User: What surface does this antibody cover on its target, a type II toxin-antitoxin system RelE/ParE family toxin from Nocardiopsis?

Target sequence: MYKVDFDDVAKEQLRELPEHLRPPLAALMDLLELQPWSGAPYNRARPDANIRVHSLGEESQCSVIYLIVDHLELVEILRIIWVD

Starting antibody Fv: VH: EVQLQESGPSLVKPSQTLSLTCSVTGDSVTSNAWSWIRKFPGNKLEYMGYIDRGGSTYYHPSLKSRISITRDTSKNQYYLQLNSVTTEDTATYYCASGLLNVWGAGTTVTVSS VL: DIVLTQSPATLSVTPGDSVSLSCRASQSIDFHLHWYQQKSHESPRLLIKYTDFLSSGIPSRFSGSGSGTDFTLSINSVETEDFGMYFCQQSDDKPYTFGGGTKLEIK

This is the structural model for those sequences.
Amino acid sequence: MYKVDFDDVAKEQLRELPEHLRPPLAALMDLLELQPWSGAPYNRARPDANIRVHSLGEESQCSVIYLIVDHLELVEILRIIWVD
Amino acid sequence: EVQLQESGPSLVKPSQTLSLTCSVTGDSVTSNAWSWIRKFPGNKLEYMGYIDRGGSTYYHPSLKSRISITRDTSKNQYYLQLNSVTTEDTATYYCASGLLNVWGAGTTVTVSS
Amino acid sequence: DIVLTQSPATLSVTPGDSVSLSCRASQSIDFHLHWYQQKSHESPRLLIKYTDFLSSGIPSRFSGSGSGTDFTLSINSVETEDFGMYFCQQSDDKPYTFGGGTKLEIK
């Protein structure tokens, strides 16, 4: 089971995250603890890379970019980016 | 905020054991992985090893016969032990978080008779 | 062991110049390349992780690029506080290794 942590940039973004996106983010964190490789590749030219993206929100308006560090069993959320 | 501080002797004699302590504040020693890195004279950096959240260790192959990394959850510290040192072990020793984003101030250890 | 070769060894510039520092790996490390700054009497500071992700608190004049074996740290408009040593480090394969460093100094 992976630990899910936030990069310091992502922590600042989390503080500003709209309330309606917080439950989906919490559900994503639970998913990432068990299935860290479930996201799409951040760079499609590198489909096997350990930087992944999940979309959140009913219209996929939020992107969560995260890093998988297998040897530390760690997921680090790098960026949380949304548009509304 | 996570902060790391190394402590230990500045001078060790050849063939002795070098023992260093890293004091961790702002995080639990069991909530992260923790590393030791050293910088030799001449600006060469060497990654020595880590202890993970579960207490399992990784060591650089050249050090594996003489290195030990341990932790003490009650003191919130982790440790480096390097046996049978030589003058080639003279370096500045750093503790750092597993992702190397937080570093201690470093402690210089000289191995000399 | 993966060898990281940094060039140039020393780079002398005037504040305001833009510079690029090179790190070359002896085998592909994909994008698992990190950059650190170390000023005199300080510990290393993580600048960029995984090729191009800027660490928290690092000015946007710093950027990274590359993939595979060839990586670049770019500093747009060098400031006086930027002078010091720069190291690359790979985390693709154990043992993790550092480059030999580039010294950025005032001309």

Expert: It covers a stretch of strands and the neighbouring loops and helices, where hydrophobic side chains mingle with charged ones. All structures and binding effects here are inferred by computation, not observed. Numbering is sequential along each chain, and residues marked heavy or light are the antibody's. Each design is compared with the reference, the best so far. At first that is the starting antibody, which has no reliable pose.

User: What does heavy N101T do in CDR-H3, where the asparagine has no known contacts?

Expert: The ranking stays about level. The pose is still unresolved, so there are no contacts to interpret, and the reference stands.

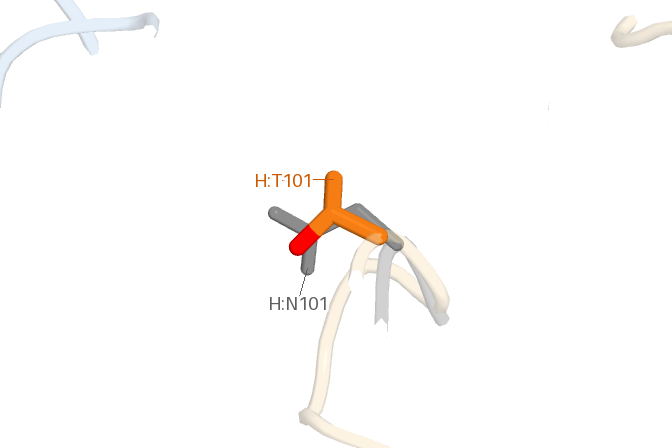
Heavy N101T, with no target residue near enough to draw; close-ups show the old side chain gray, the new one orange and target residues blue. The close-ups each come from a single predicted structure, whose polar contacts are dashed; the text counts only contacts that most of the models share.

User: And heavy R53G with light Y96M, also at positions without known partners?

Expert: This design ranks lower and is dropped. It has no dependable pose either, which leaves the cause open.

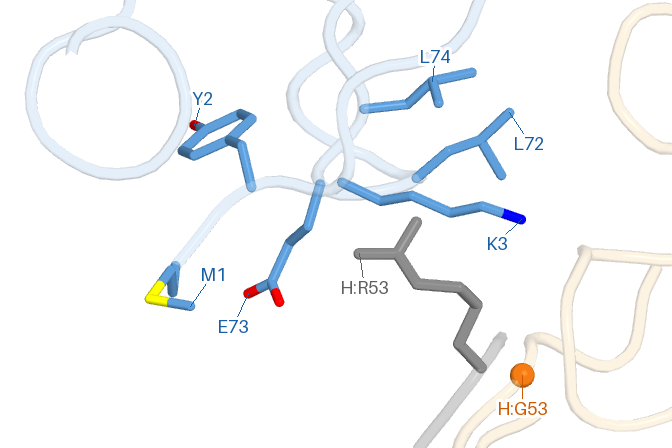
Heavy R53G beside target Lys3, Leu72 and Glu73.

User: What about light F31H in CDR-L1? The phenylalanine's partners are likewise unknown.

Expert: The antibody is predicted to bind far more tightly, and this becomes the reference. A defined pose emerges, with light His31 against target Arg46 and Ala49 and hydrogen bonded to Asn50. Histidine keeps a flat ring while adding polar nitrogens, which may help it settle on this loop.

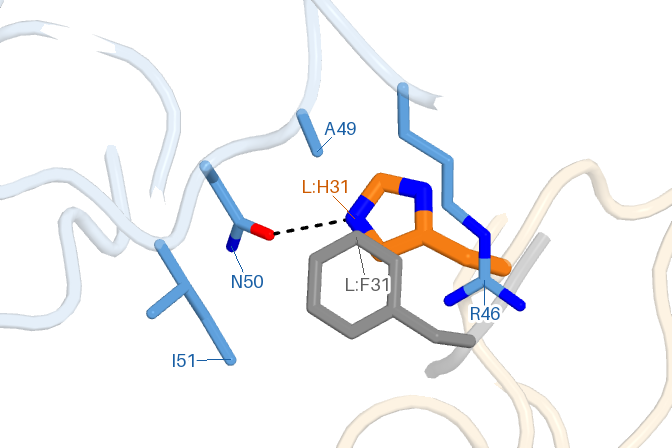
Light F31H with target Arg46, Ala49, Asn50 and Ile51.

User: Heavy Arg53 rests against target Lys3 and hydrogen bonds to the backbone of Leu72 and Glu73. How does heavy R53N fare?

Expert: It ranks far lower, and the pose becomes uncertain. Asparagine can donate hydrogen bonds too, but probably lacks the reach to place them on that backbone. The arginine stays.

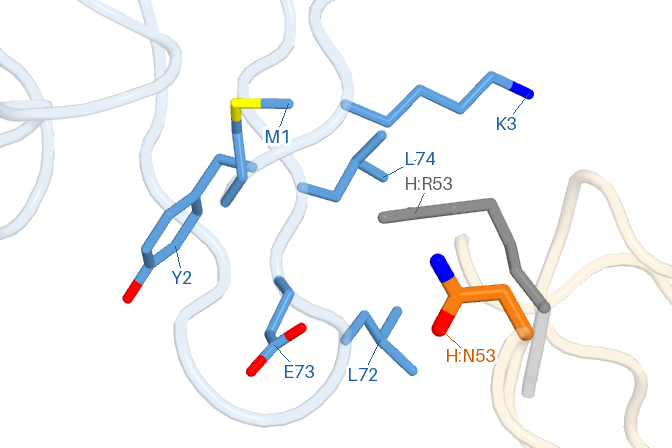
Heavy R53N near target Lys3, Leu72 and Glu73.

User: Suppose heavy G98A accompanies light F53L. The glycine grazes target Leu72, and the phenylalanine nestles among Tyr42, Ile51, Ile65, Leu78 and Arg79.

Expert: Predicted binding is much weaker, so neither is kept. Heavy Ala98 still grazes Leu72, while light Leu53 only brushes Ile51 and Leu78. Heavy Leu99 gains Leu72, and light Asp30 forms a salt bridge with Arg46. Leucine may underfill the ring's largely hydrophobic pocket, though the two mutations aren't separated.

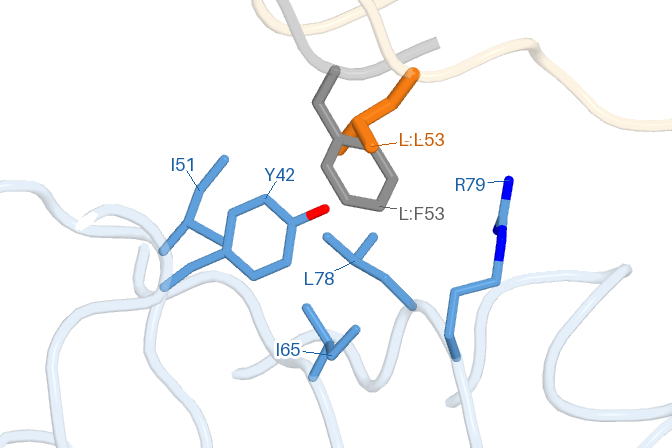
Light F53L among target Tyr42, Ile51, Ile65, Leu78 and Arg79.

User: What if light F53L comes with heavy R53L, heavy N101D and light S56V? Besides the contacts at both positions 53, heavy Asn101 skims target Glu76 and light Ser56 hydrogen bonds to Asp7.

Expert: The design falls far below the reference, with no trustworthy pose. Leucine and valine cannot make the side-chain hydrogen bonds of the arginine and serine they replace, but no single mutation can be blamed.

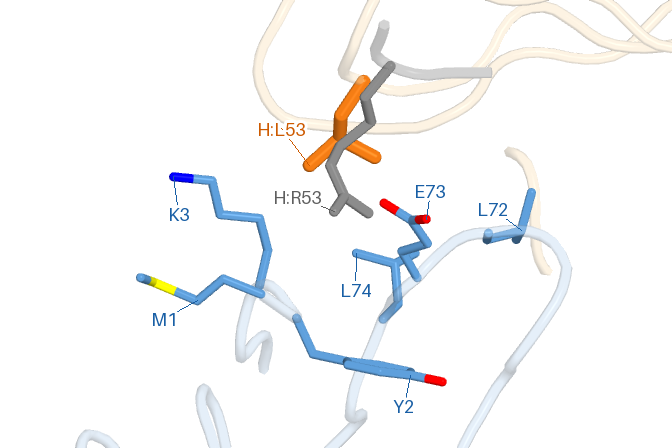
Heavy R53L alongside target Lys3, Leu72 and Glu73.

User: Heavy Leu99 lies against target Val69 and Leu74. What happens with heavy L99R plus light F53M, at the ring in the pocket?

Expert: The pair ranks much lower and is set aside. No clear pose survives. A charge on a greasy patch could be costly, as could a flexible chain replacing a rigid ring.

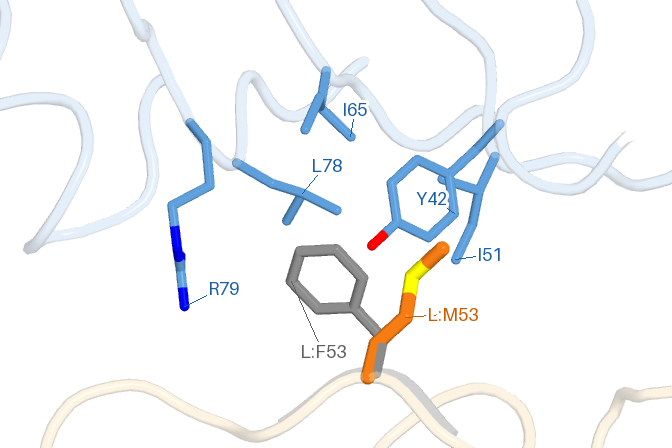
Light F53M, laid onto the reference pose, with target Tyr42, Ile51, Ile65, Leu78 and Arg79.

User: And light Y50N, where the tyrosine contacts target Asn50 and Leu67?

Expert: It is predicted to bind more weakly, so the tyrosine remains. The new asparagine touches Ile51 and Leu67, and a small polar amide probably covers these hydrophobic residues less well than a ring could.

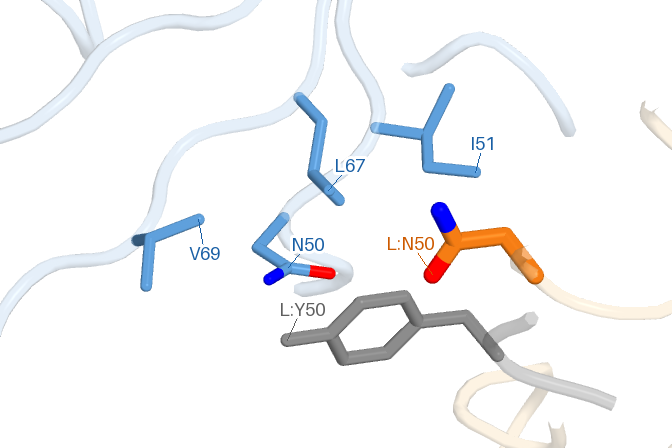
Light Y50N with target Asn50, Ile51, Leu67 and Val69.

User: How about heavy R53W with heavy L99K, changing the backbone-binding arginine and the leucine on target Val69 and Leu74?

Expert: The ranking drops steeply, and the reference holds. The antibody can no longer be placed reliably. Tryptophan lacks arginine's flexible reach and lysine brings charge to a hydrophobic patch, so either may contribute.

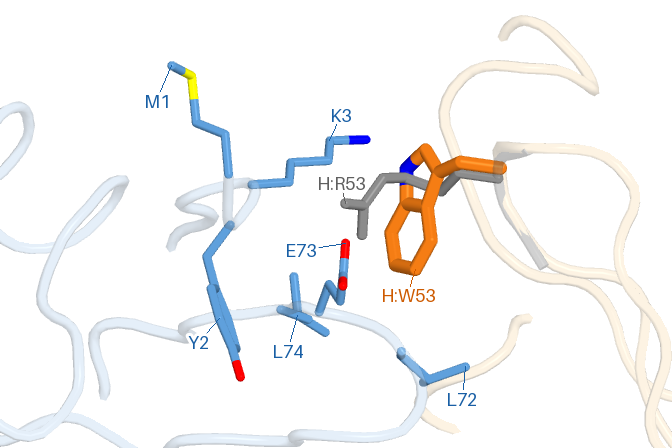
Heavy R53W next to target Lys3, Leu72 and Glu73.

User: Take heavy R53K with light H32N, Y50R and L54W. Beyond the arginine and tyrosine contacts already described, light His32 grazes target Asn50, and the backbone of light Leu54 bonds to Arg79.

Expert: Much weaker binding is predicted, and none is kept. Heavy Lys53 retains only the Glu73 backbone bond. Light Asn32 and Trp54 preserve the old contacts, while light Arg50 trades Leu67 for Ile51 and a bond to Asn50. Light His31 loses Ala49 and Asn50. New salt bridges to target Lys3 and Arg46 and a hydrogen bond to Glu12 apparently cannot compensate.

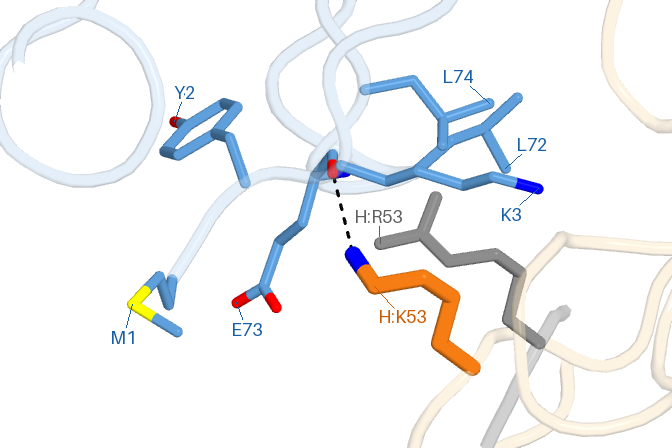
Heavy R53K close to target Lys3, Leu72 and Glu73.

User: What does heavy N101D do alone, given that the asparagine skims target Glu76?

Expert: It ranks lower and goes no further. Aspartate has nearly the same shape but puts a negative charge beside Glu76, so repulsion is the likely cause.

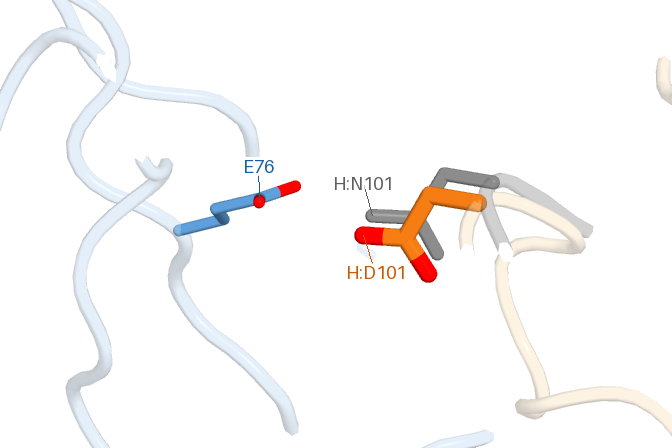
Heavy N101D beside target Glu76.

User: And heavy G98Y with heavy N101Y, where the old residues only brush target Leu72 and Glu76?

Expert: Predicted binding is essentially unchanged, as is the reference. Heavy Tyr98 bonds to His71 and covers Leu72, heavy Tyr101 lies against Glu76 and bonds to it, and light Tyr50 gains Ile51. However, heavy Tyr50 loses His71, and heavy Leu99 loses Val69 and Leu74. The gains and losses seem to cancel.

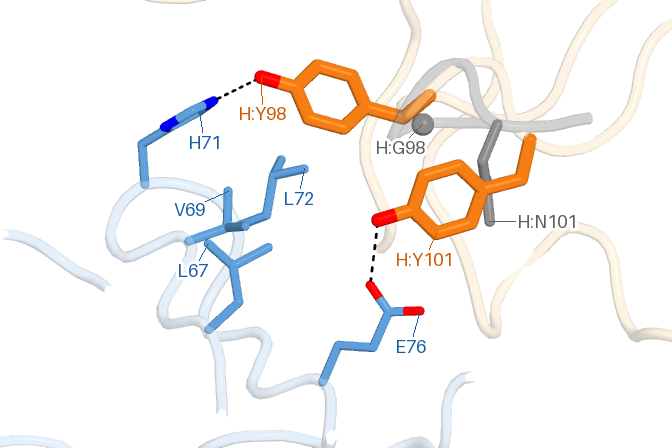
Heavy G98Y and N101Y with target His71, Leu72 and Glu76.

User: Consider heavy N32H and R53Y with light H32Y and F53D. Heavy Asn32 grazes target Lys3, light His32 grazes Asn50, and the other two hold the backbone and the pocket.

Expert: This set ranks far lower and is discarded. Its pose is indeterminate. Burying aspartate among hydrophobic residues should be costly, and the arginine is gone too, but their separate effects are unknown.

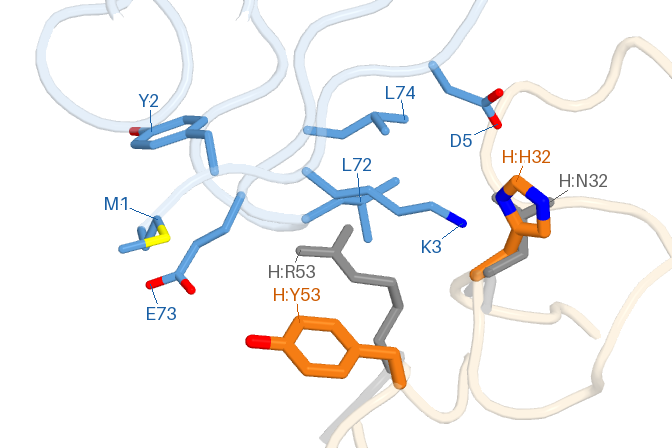
Heavy R53Y and N32H, laid onto the reference pose, near target Lys3, Asp5, Leu72 and Glu73.

User: Neither heavy Gly54 nor light Ser55 has a consistent target contact. What comes of heavy G54R with light S55A?

Expert: Together they rank higher and form the new reference. Heavy Arg54 makes a salt bridge with Glu73, light Ala55 brushes Val9, and light Tyr50 picks up Ile51. The charge pair is a plausible reason, although neither mutation appears alone.

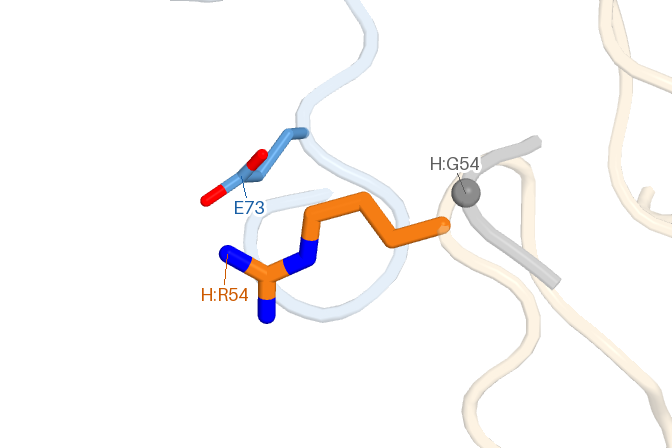
Heavy G54R with target Glu73.

User: In this reference, heavy Gly98 has no persistent contact. What about heavy G98A by itself?

Expert: Tighter binding is predicted, and the alanine is carried forward. It just reaches target Leu72. Heavy Leu99 shifts from Leu74 to Leu72, and heavy Arg53 loses its Leu72 backbone bond. These contacts don't clearly explain the gain, though alanine may stiffen the loop. The result also points to light F53L as the earlier pair's problem, albeit in a different background.

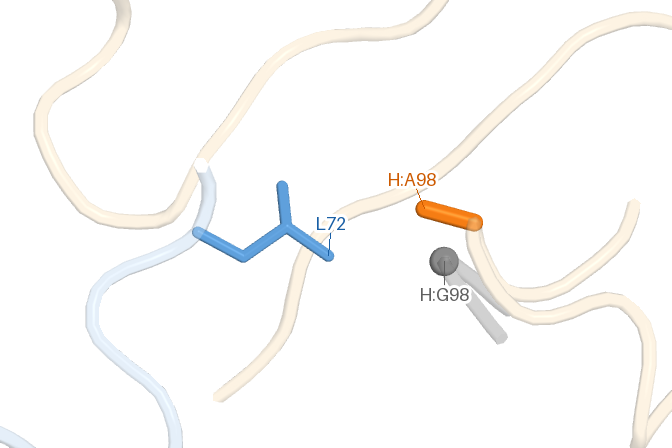
Heavy G98A near target Leu72.

User: Light His31 now touches target Ala49 and Ile51 and bonds to Asn50. How does the reversal, light H31F, compare?

Expert: It ranks lower, so the histidine stays. Phenylalanine contacts Ile51 and Leu67 but cannot bond to Asn50. Light His32 takes over that bond, while light Tyr50 loses Ile51. Histidine's polar ring seems the better fit in this setting.

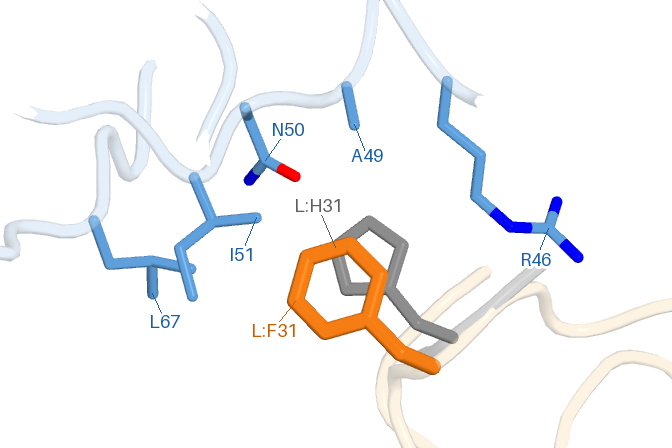
Light H31F among target Arg46, Ala49, Asn50, Ile51 and Leu67.

User: What if light H31F joins heavy N101T, light K94R and light P95S? The histidine's contacts are as before, light Lys94 grazes target His71, and the other two touch nothing consistently.

Expert: This combination is predicted to bind more tightly and becomes the reference. Light Phe31 lies against Arg46, Ile51 and Leu67, light His32 bonds to Asn50, and light Arg94 leans on His71. Heavy Thr101 and light Ser95 make no lasting contact. Heavy Arg53 regains the Leu72 backbone and heavy Leu99 returns from Leu72 to Leu74, while light Tyr50 loses Ile51 and light Tyr96 loses a bond to His71. Since light H31F alone ranks lower, its companions apparently offset its cost or change its fit, but none can be singled out.

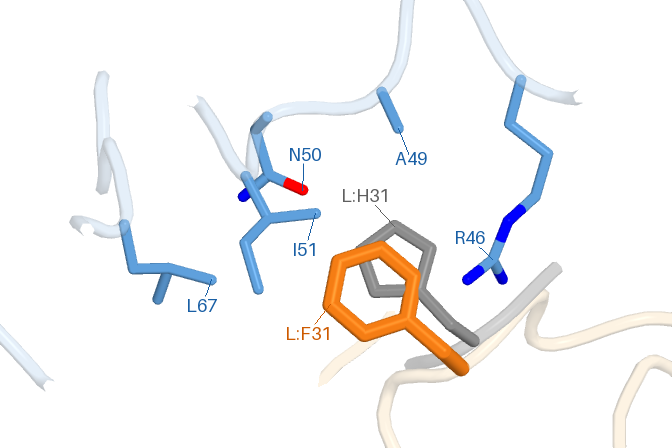
Light H31F with target Arg46, Ile51 and Leu67.

User: Which design is best overall?

Expert: That last one, which ranks far above the start and has a confidently modelled interface. It carries heavy G54R, G98A and N101T and light S55A, K94R and P95S, with light position 31 back to phenylalanine.

Final sequence: VH: EVQLQESGPSLVKPSQTLSLTCSVTGDSVTSNAWSWIRKFPGNKLEYMGYIDRRGSTYYHPSLKSRISITRDTSKNQYYLQLNSVTTEDTATYYCASALLTVWGAGTTVTVSS VL: DIVLTQSPATLSVTPGDSVSLSCRASQSIDFHLHWYQQKSHESPRLLIKYTDFLASGIPSRFSGSGSGTDFTLSINSVETEDFGMYFCQQSDDRSYTFGGGTKLEIK

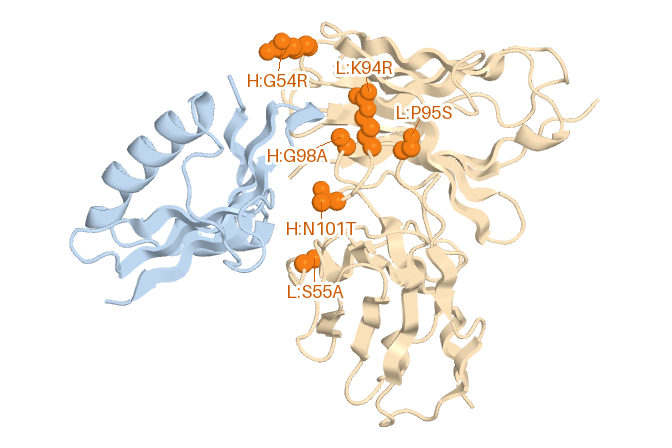
The whole final complex, with the target pale blue, the antibody pale orange and side chains that differ from the start as orange spheres.

User: So what does this target want from a binder?

Expert: The predictions favor arginine at heavy 53, reaching the backbone of target Leu72 and Glu73, and phenylalanine at light 53, among Tyr42, Ile51, Leu78 and Arg79. Every design replacing either ranks lower, though mostly with other mutations present. Hydrophobic cover also seems to matter: heavy Leu99 on Leu74, light Tyr50 on Leu67, and heavy Ala33 and Tyr50 on Leu72, with a small alanine at heavy 98.

Around these, the best model matches charges, pairing heavy Arg54 with Glu73, light Asp30 with Arg46, and light Lys49 with Asp7 and Glu76. Light Arg94 meets His71, and light Ser56 bonds to Glu12. Light 31 takes a ring, histidine or phenylalanine depending on the other mutations, with histidine at light 31 or 32 bonding to Asn50.

The predictions argue against shortening heavy Arg53, shrinking the rings at light 50 and 53, putting charge at heavy 99, and placing an acid at heavy 101 beside target Glu76.